Substitutions in a nanobody designed against a halobacterial Hsp20 protein

An arginine stands out among the mostly uncharged strand residues at this site on an Hsp20/alpha crystallin family protein from Halobacteria. An acidic helix and several hydrophobic side chains lie nearby. All structures and binding effects described here come from computation, not from experiment.

Target sequence, possibly a single domain: MPSTAPQTFSLPTRVVHEPEADRFSVVVETRGATLEDITVAVGSQTIRLEVDGLMQHVDEFVPPSPERSFGDDRQAHYHNGILTISVETVPRRD

Starting nanobody: EVQLVESGGGLVQPGGSLRLSCTTSTSGGIIVFKGWYRQAPGKQRELVASIFSGGLTVYADSMKGRFTISRDNARNTVFLEMNNLTTEDTAVYYCNAKLLLPSGKYRIYWGQGTQVTVSS

A model of the two together, with the target as the first chain:
């Protein structure tokens, strides 16, 4: 029996996977939140996005396949309310 | 208690370079990001660059290619390397840090700022 809401409230996001470039990108509309209100945590198996606005909002993104992980080349750009996170993908080392 | 101390500002000629540093001291909490902002006279404070605890760097689009953010986690220090400076880069540069406090709340702390003046 479900007892809680299934998900936290999400910002509009779009995932872009460029396998030939070994890049995984998340494009986030910040909806007026400032960069200071946003926390991005990138690990080898997750990208976690948290927003401190009026409603708490958390999203998680995983590598495109079980054989890949997120590498150390981790960049983002912020322009006009759009945060574009770009992370390399590498072979998983397990 | 949290303190942020910027250094490395000063007067430089156009085309020159500067390296800013910011050391954070804290008695508790987890630093989730550190960043650099700037404010020129008569303008709003704007993002220059930030770095999150997982190594994700964030740049304002206009700063790409000239400015580089980096860190020394052992000393809780973040750096901003600024190259090919122009008079339009003249501003007070502020360091900030966002912490997850032991209380479970996030809080942002700001340094006092360091002046960068690009002038011939």

Numbering is sequential along each chain and follows no antibody scheme. The nanobody's CDR2 pairs with the target strand running from R74 to Y78, while CDR3 reaches the target's E36, T39, E50 and D52. Every substitution is in the binder, and each candidate is compared with its parent, the best design up to that point.

The first candidate carries F33M in CDR1, where the phenylalanine rests against target E36. Swapping in methionine is predicted to give a stronger binder, which becomes the parent. M33 makes no lasting target contact, but binder K98 gains a hydrogen bond to the backbone of target I38, and binder Y106 reaches target T39. Removing the ring may let these residues settle closer.

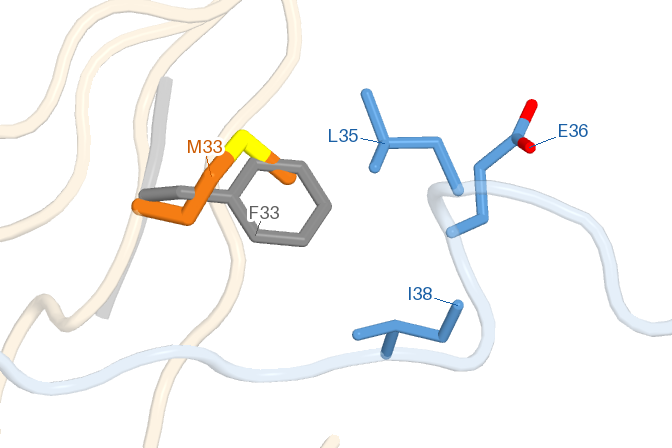
F33M near target L35, E36 and I38, with the old side chain gray, the new one orange and the target blue. The close-ups each come from a single predicted structure, whose polar contacts are dashed; the discussion ignores those that don't recur across predictions.

F52V in CDR2 is paired with Y106S in CDR3. F52 touches target T39 and V40, while Y106 touches T39, E50 and D52 and hydrogen-bonds to E50. The candidate likely ranks far below the parent as a binder. No reliable pose emerges. Both substitutions remove aromatic surface, and their effects cannot be separated.

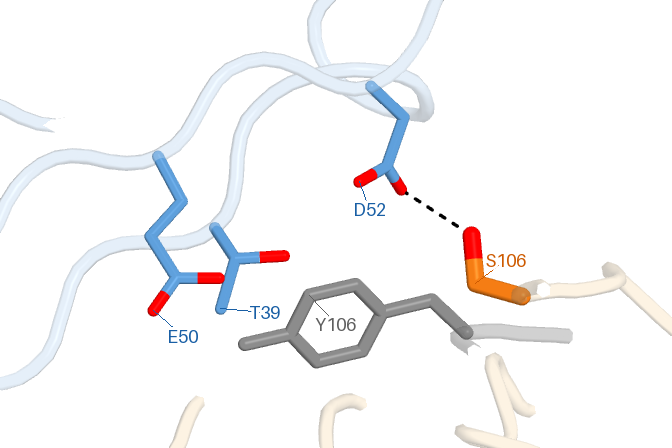
Y106S with target T39, E50 and D52.

L56F alters the CDR2 leucine that sits among target V40, V42, R74, Q75, A76 and I85. The variant is predicted to be a far worse binder than the parent. It finds no dependable placement, perhaps because this largely hydrophobic pocket cannot accommodate a rigid ring.

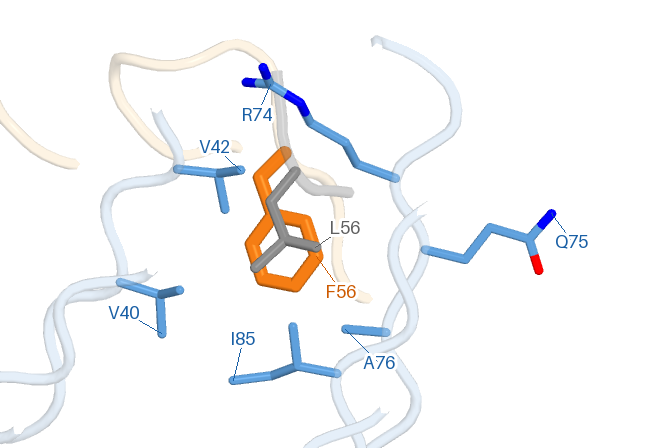
L56F with target V40, V42, A76 and I85.

G54S adds a side chain to the CDR2 glycine whose backbone hydrogen-bonds to target R74. With serine in place, the modelled engagement is far worse. S54 touches target A41 but loses that bond, and binder T57 loses its backbone pairing with R74. The loop may need a conformation that glycine adopts most easily.

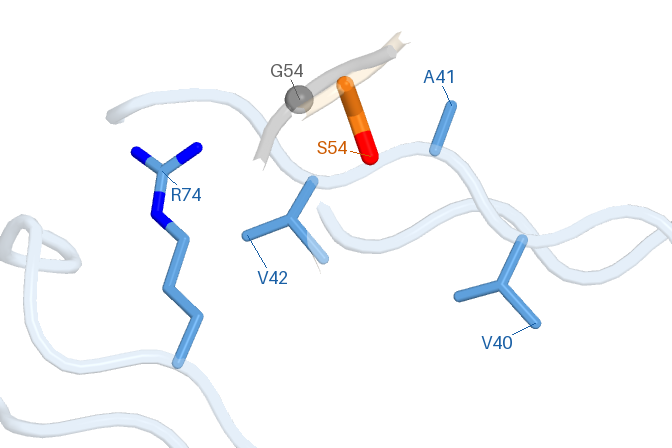
G54S with target A41 and R74.

K98R and Y106W enlarge two CDR3 residues. K98 forms a salt bridge with target D52 and hydrogen-bonds to T39 and the backbones of E36 and I38, while Y106 bonds to target E50. Relative to the parent, predicted binding deteriorates sharply. The complex has no trustworthy pose. Charge and aromaticity are retained, so size or hydrogen-bond geometry may be responsible, at either position.

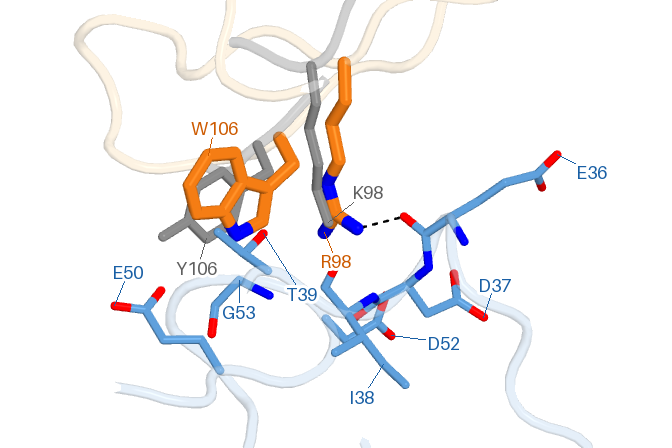
K98R and Y106W with target E36, T39, E50 and D52.

F52T and Y106F replace the ring lying against target T39 and V40 and remove the hydroxyl directed at E50. Predicted affinity is greatly reduced. The binder adopts a different pose, with T52 grazing target H77, Y78 and H79, and F106 meeting L35, I38, V40 and L83. Either substitution could have unsettled the original arrangement.

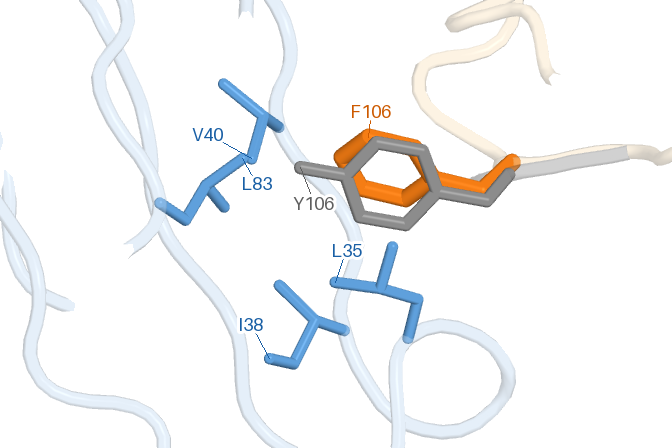
Y106F near target L35, I38, V40 and L83, with the old binder overlaid on the new pose.

F52L and L56F exchange the side chains of the two CDR2 residues that touch target V40. The swap is expected to leave a much weaker binder. L52 meets target L35 and L83, F56 leaves A76 and reaches S86 and V87, and binder Y59 loses its backbone pairing with A76 and Y78. L56F is very unfavorable alone, so this says little about F52L.

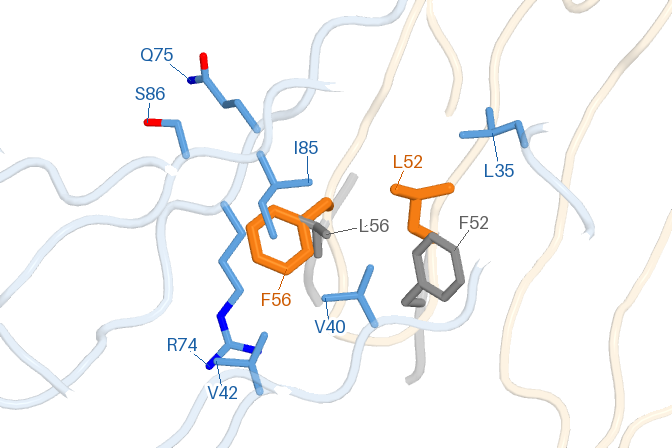
L56F and F52L with target L35, V40, V42 and I85.

I30T changes a CDR1 residue with no persistent target contact. It comes with T57L in CDR2, where threonine pairs through its backbone with target R74 and A76 and makes a further hydrogen bond to the R74 backbone. The candidate likely ranks above the parent, and both substitutions are carried forward. L57 keeps the pairing without the extra bond, and T30 stays clear of the target. The contacts neither explain the gain nor assign it to one substitution.

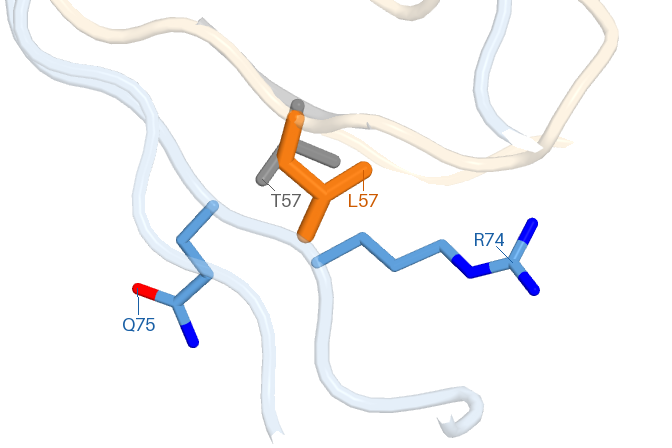
T57L with target R74 and Q75.

L56P puts proline in place of the leucine that fills the target's pocket around V40 and I85. The variant is predicted to bind far worse. P56 no longer reaches target V40, A76 or I85, and binder Y59 and D61 lose their backbone bonds to Y78. Proline probably both underfills the pocket and distorts the adjoining strand.

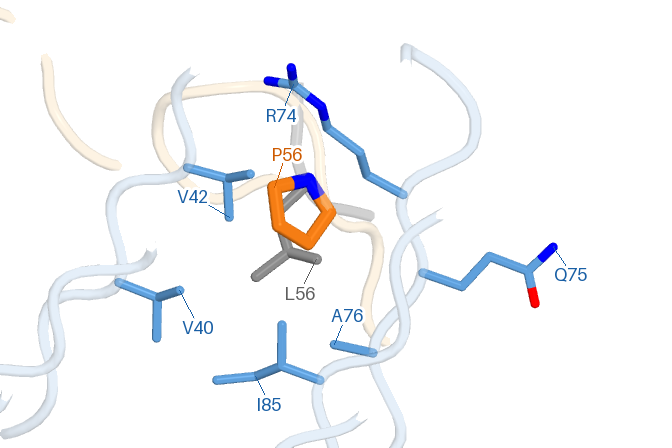
L56P with target V40, V42, A76 and I85.

L57F changes a residue that holds target R74 and A76 through its backbone alone. The target is predicted to be engaged about as well as before, and the parent is retained. F57 preserves the pairing, suggesting that there is room for a ring here.

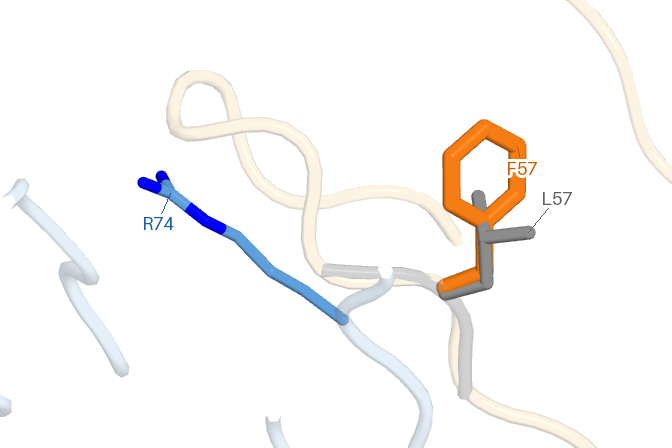
L57F beside target R74.

L57G removes the side chain from the same backbone-paired position. Relative to the parent, computed binding deteriorates. G57 still pairs with target A76 but not R74, and contacts gained elsewhere do not compensate. Glycine may leave the strand too flexible.

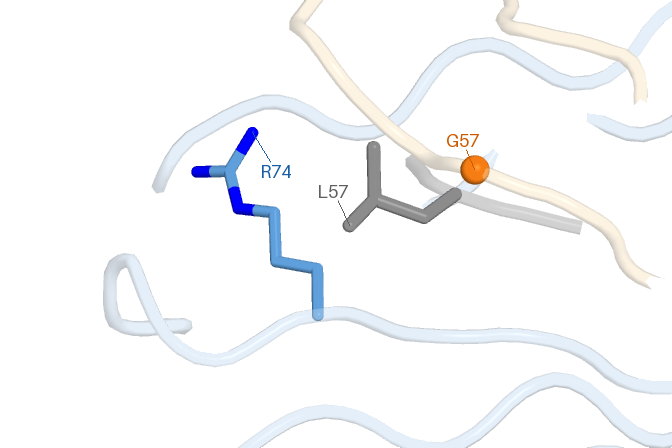
L57G beside target R74.

F52M replaces the ring against target T39 and V40 with a flexible hydrophobic chain. Predicted affinity improves, and this candidate becomes the parent. M52 touches target L35 and V40, binder V32 meets T39, and binder S53 gains contact with A41 and a backbone bond to V42. Methionine may conform to the surface and let CDR2 approach this second target strand.

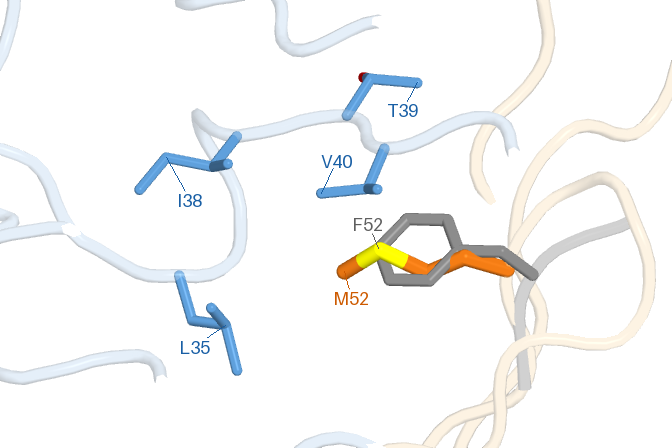
F52M with target L35, I38, T39 and V40.

L56V shortens the leucine in the target pocket lined by V40, V42, A76 and I85. Swapping in valine is expected to give a much weaker binder. V56 retains target V42, R74 and Q75 but falls short of V40, A76 and I85. Together with phenylalanine and proline, this suggests that the pocket selects for leucine's length and shape.

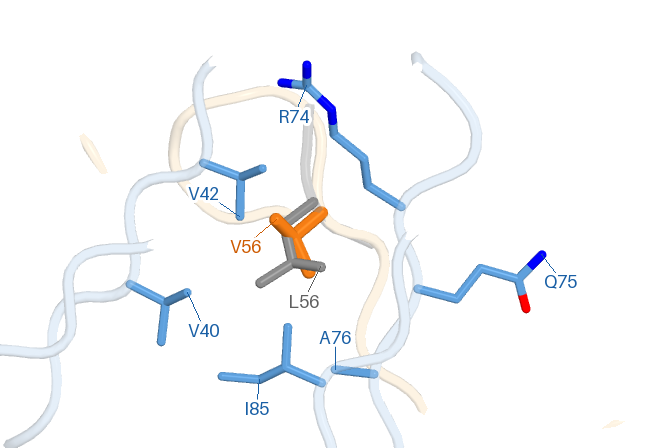
L56V with target V40, V42, A76 and I85.

V32F enlarges the CDR1 valine resting against target T39. The candidate likely ranks below the parent. F32 only brushes T39, so the ring apparently fits less closely than the compact valine.

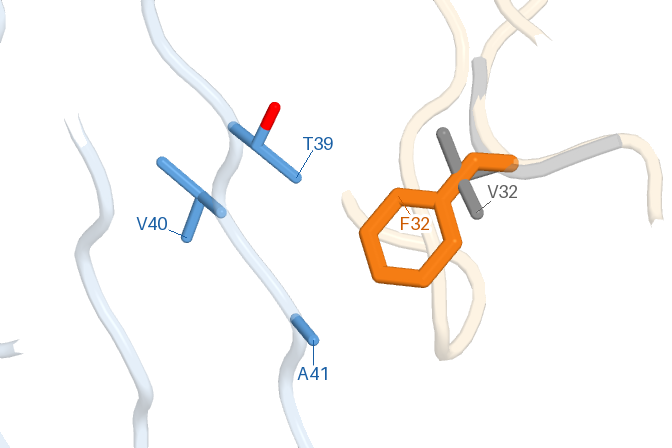
V32F with target T39, V40 and A41.

L57I substitutes an isomer at the position paired with target R74 and A76. The variant is predicted to be a far worse binder. The pairing survives, but binder V32 and Y106 both lose target T39. Since leucine and phenylalanine are tolerated, branching next to the backbone may shift the binder, although the contacts hardly explain so large a drop.

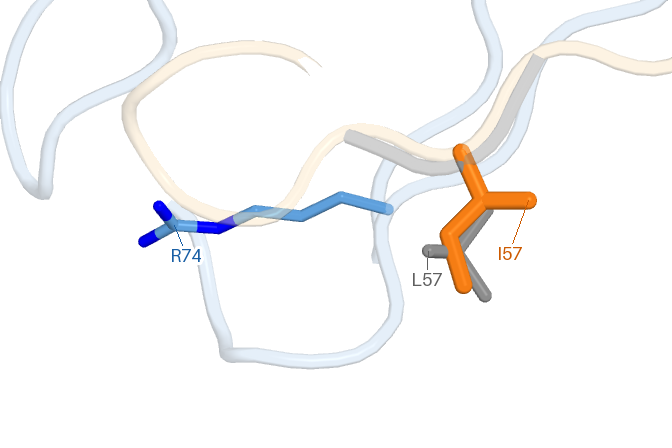
L57I beside target R74.

S53Y alters the CDR2 serine that touches target A41 and pairs through its backbone with V40 and V42. Modelled engagement is about the same, and the parent stands. Y53 keeps A41 and V42 but loses the V40 bond, which suggests some latitude at this position.

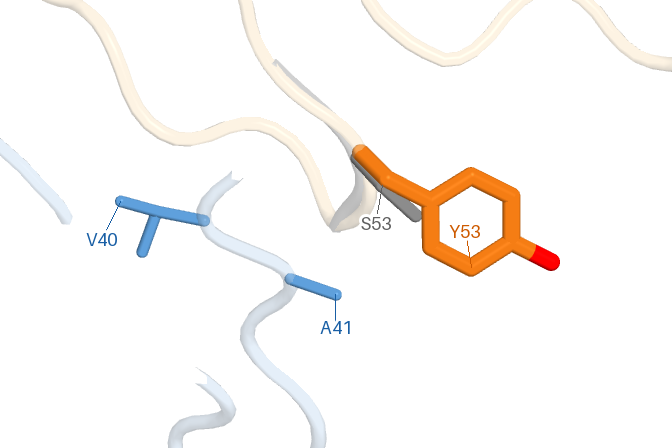
S53Y with target V40 and A41.

S53I changes that same strand-pairing serine, and the accompanying Y106F removes the hydroxyl bonded to target E50. Predicted binding deteriorates relative to the parent. I53 touches target A41 but forms neither backbone bond, and F106 retains only D52. Either loss of hydrogen bonding could contribute.

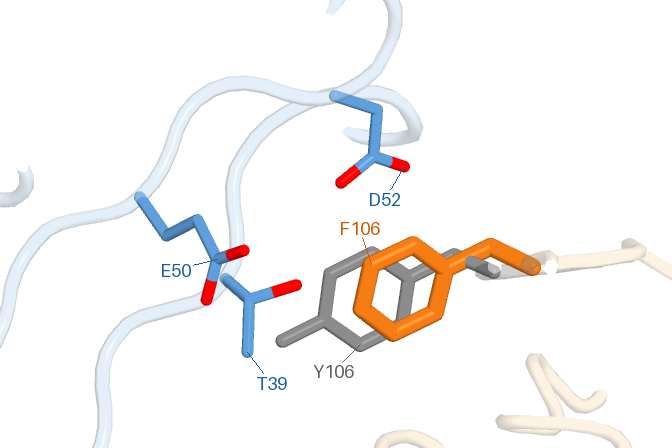
Y106F with target T39, E50 and D52.

V58M lengthens the CDR2 valine that lies against target A76. Computed affinity is reduced. M58 additionally reaches target L83, but binder M52 loses L35, so the methionines may be competing for the same hydrophobic patch.

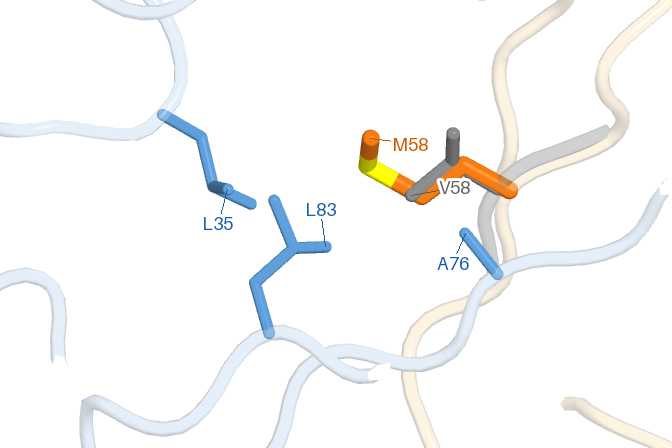
V58M with target L35, A76 and L83.

M33I changes the CDR1 methionine, which has no sustained target contact. Swapping in isoleucine is predicted to leave an equally good binder, and it is not adopted. I33 reaches target T39, while binder V32 loses T39 and M52 loses L35. These changes may roughly cancel.

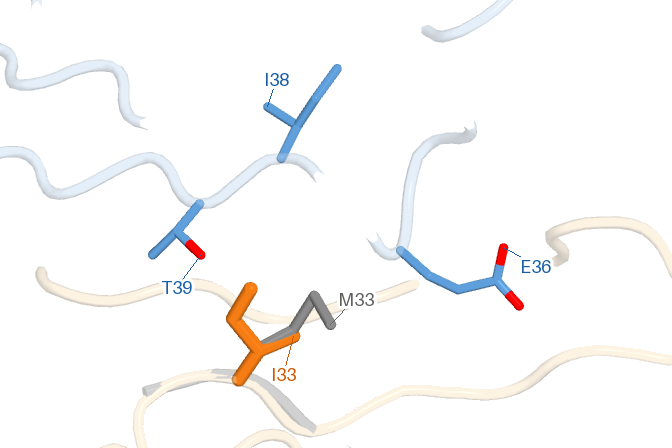
M33I with target E36, I38 and T39.

The best design overall is the F52M candidate, which also carries I30T, F33M and T57L. It is predicted to bind far better than the start, with a confidently modelled interface.

Final nanobody: EVQLVESGGGLVQPGGSLRLSCTTSTSGGTIVMKGWYRQAPGKQRELVASIMSGGLLVYADSMKGRFTISRDNARNTVFLEMNNLTTEDTAVYYCNAKLLLPSGKYRIYWGQGTQVTVSS

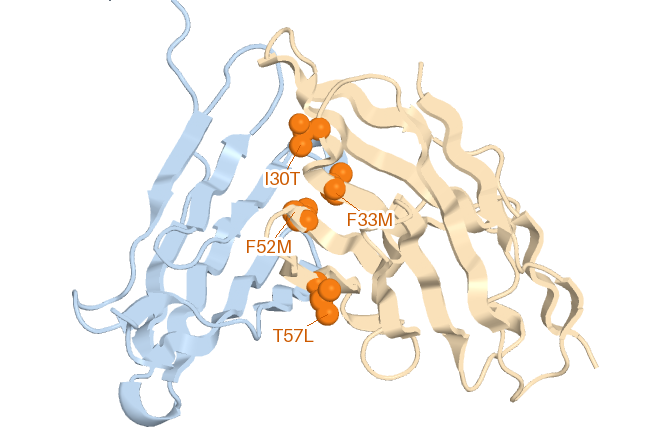
The final complex, with the target pale blue, the binder pale orange and the side chains that differ from the start as orange spheres.

The predictions favor a binder whose CDR2 pairs backbone to backbone with target R74, A76 and Y78 on one side and V40 and V42 on the other. They favor L56 in the pocket formed by target V40, V42, A76 and I85, G54 beside target R74, and a flexible hydrophobic M52 against target L35 and V40. Binder position 57 accepts leucine or phenylalanine, positions 32 and 58 suit compact valines, and position 33 does better with an aliphatic chain than with phenylalanine.

At the acidic part of the site, the favored designs keep binder K98 against target D52 and binder Y106 against target E50, although neither was varied alone. The predictions argue against phenylalanine, valine or proline at binder position 56, serine at 54, glycine or isoleucine at 57, and the larger side chains tried at 32 and 58.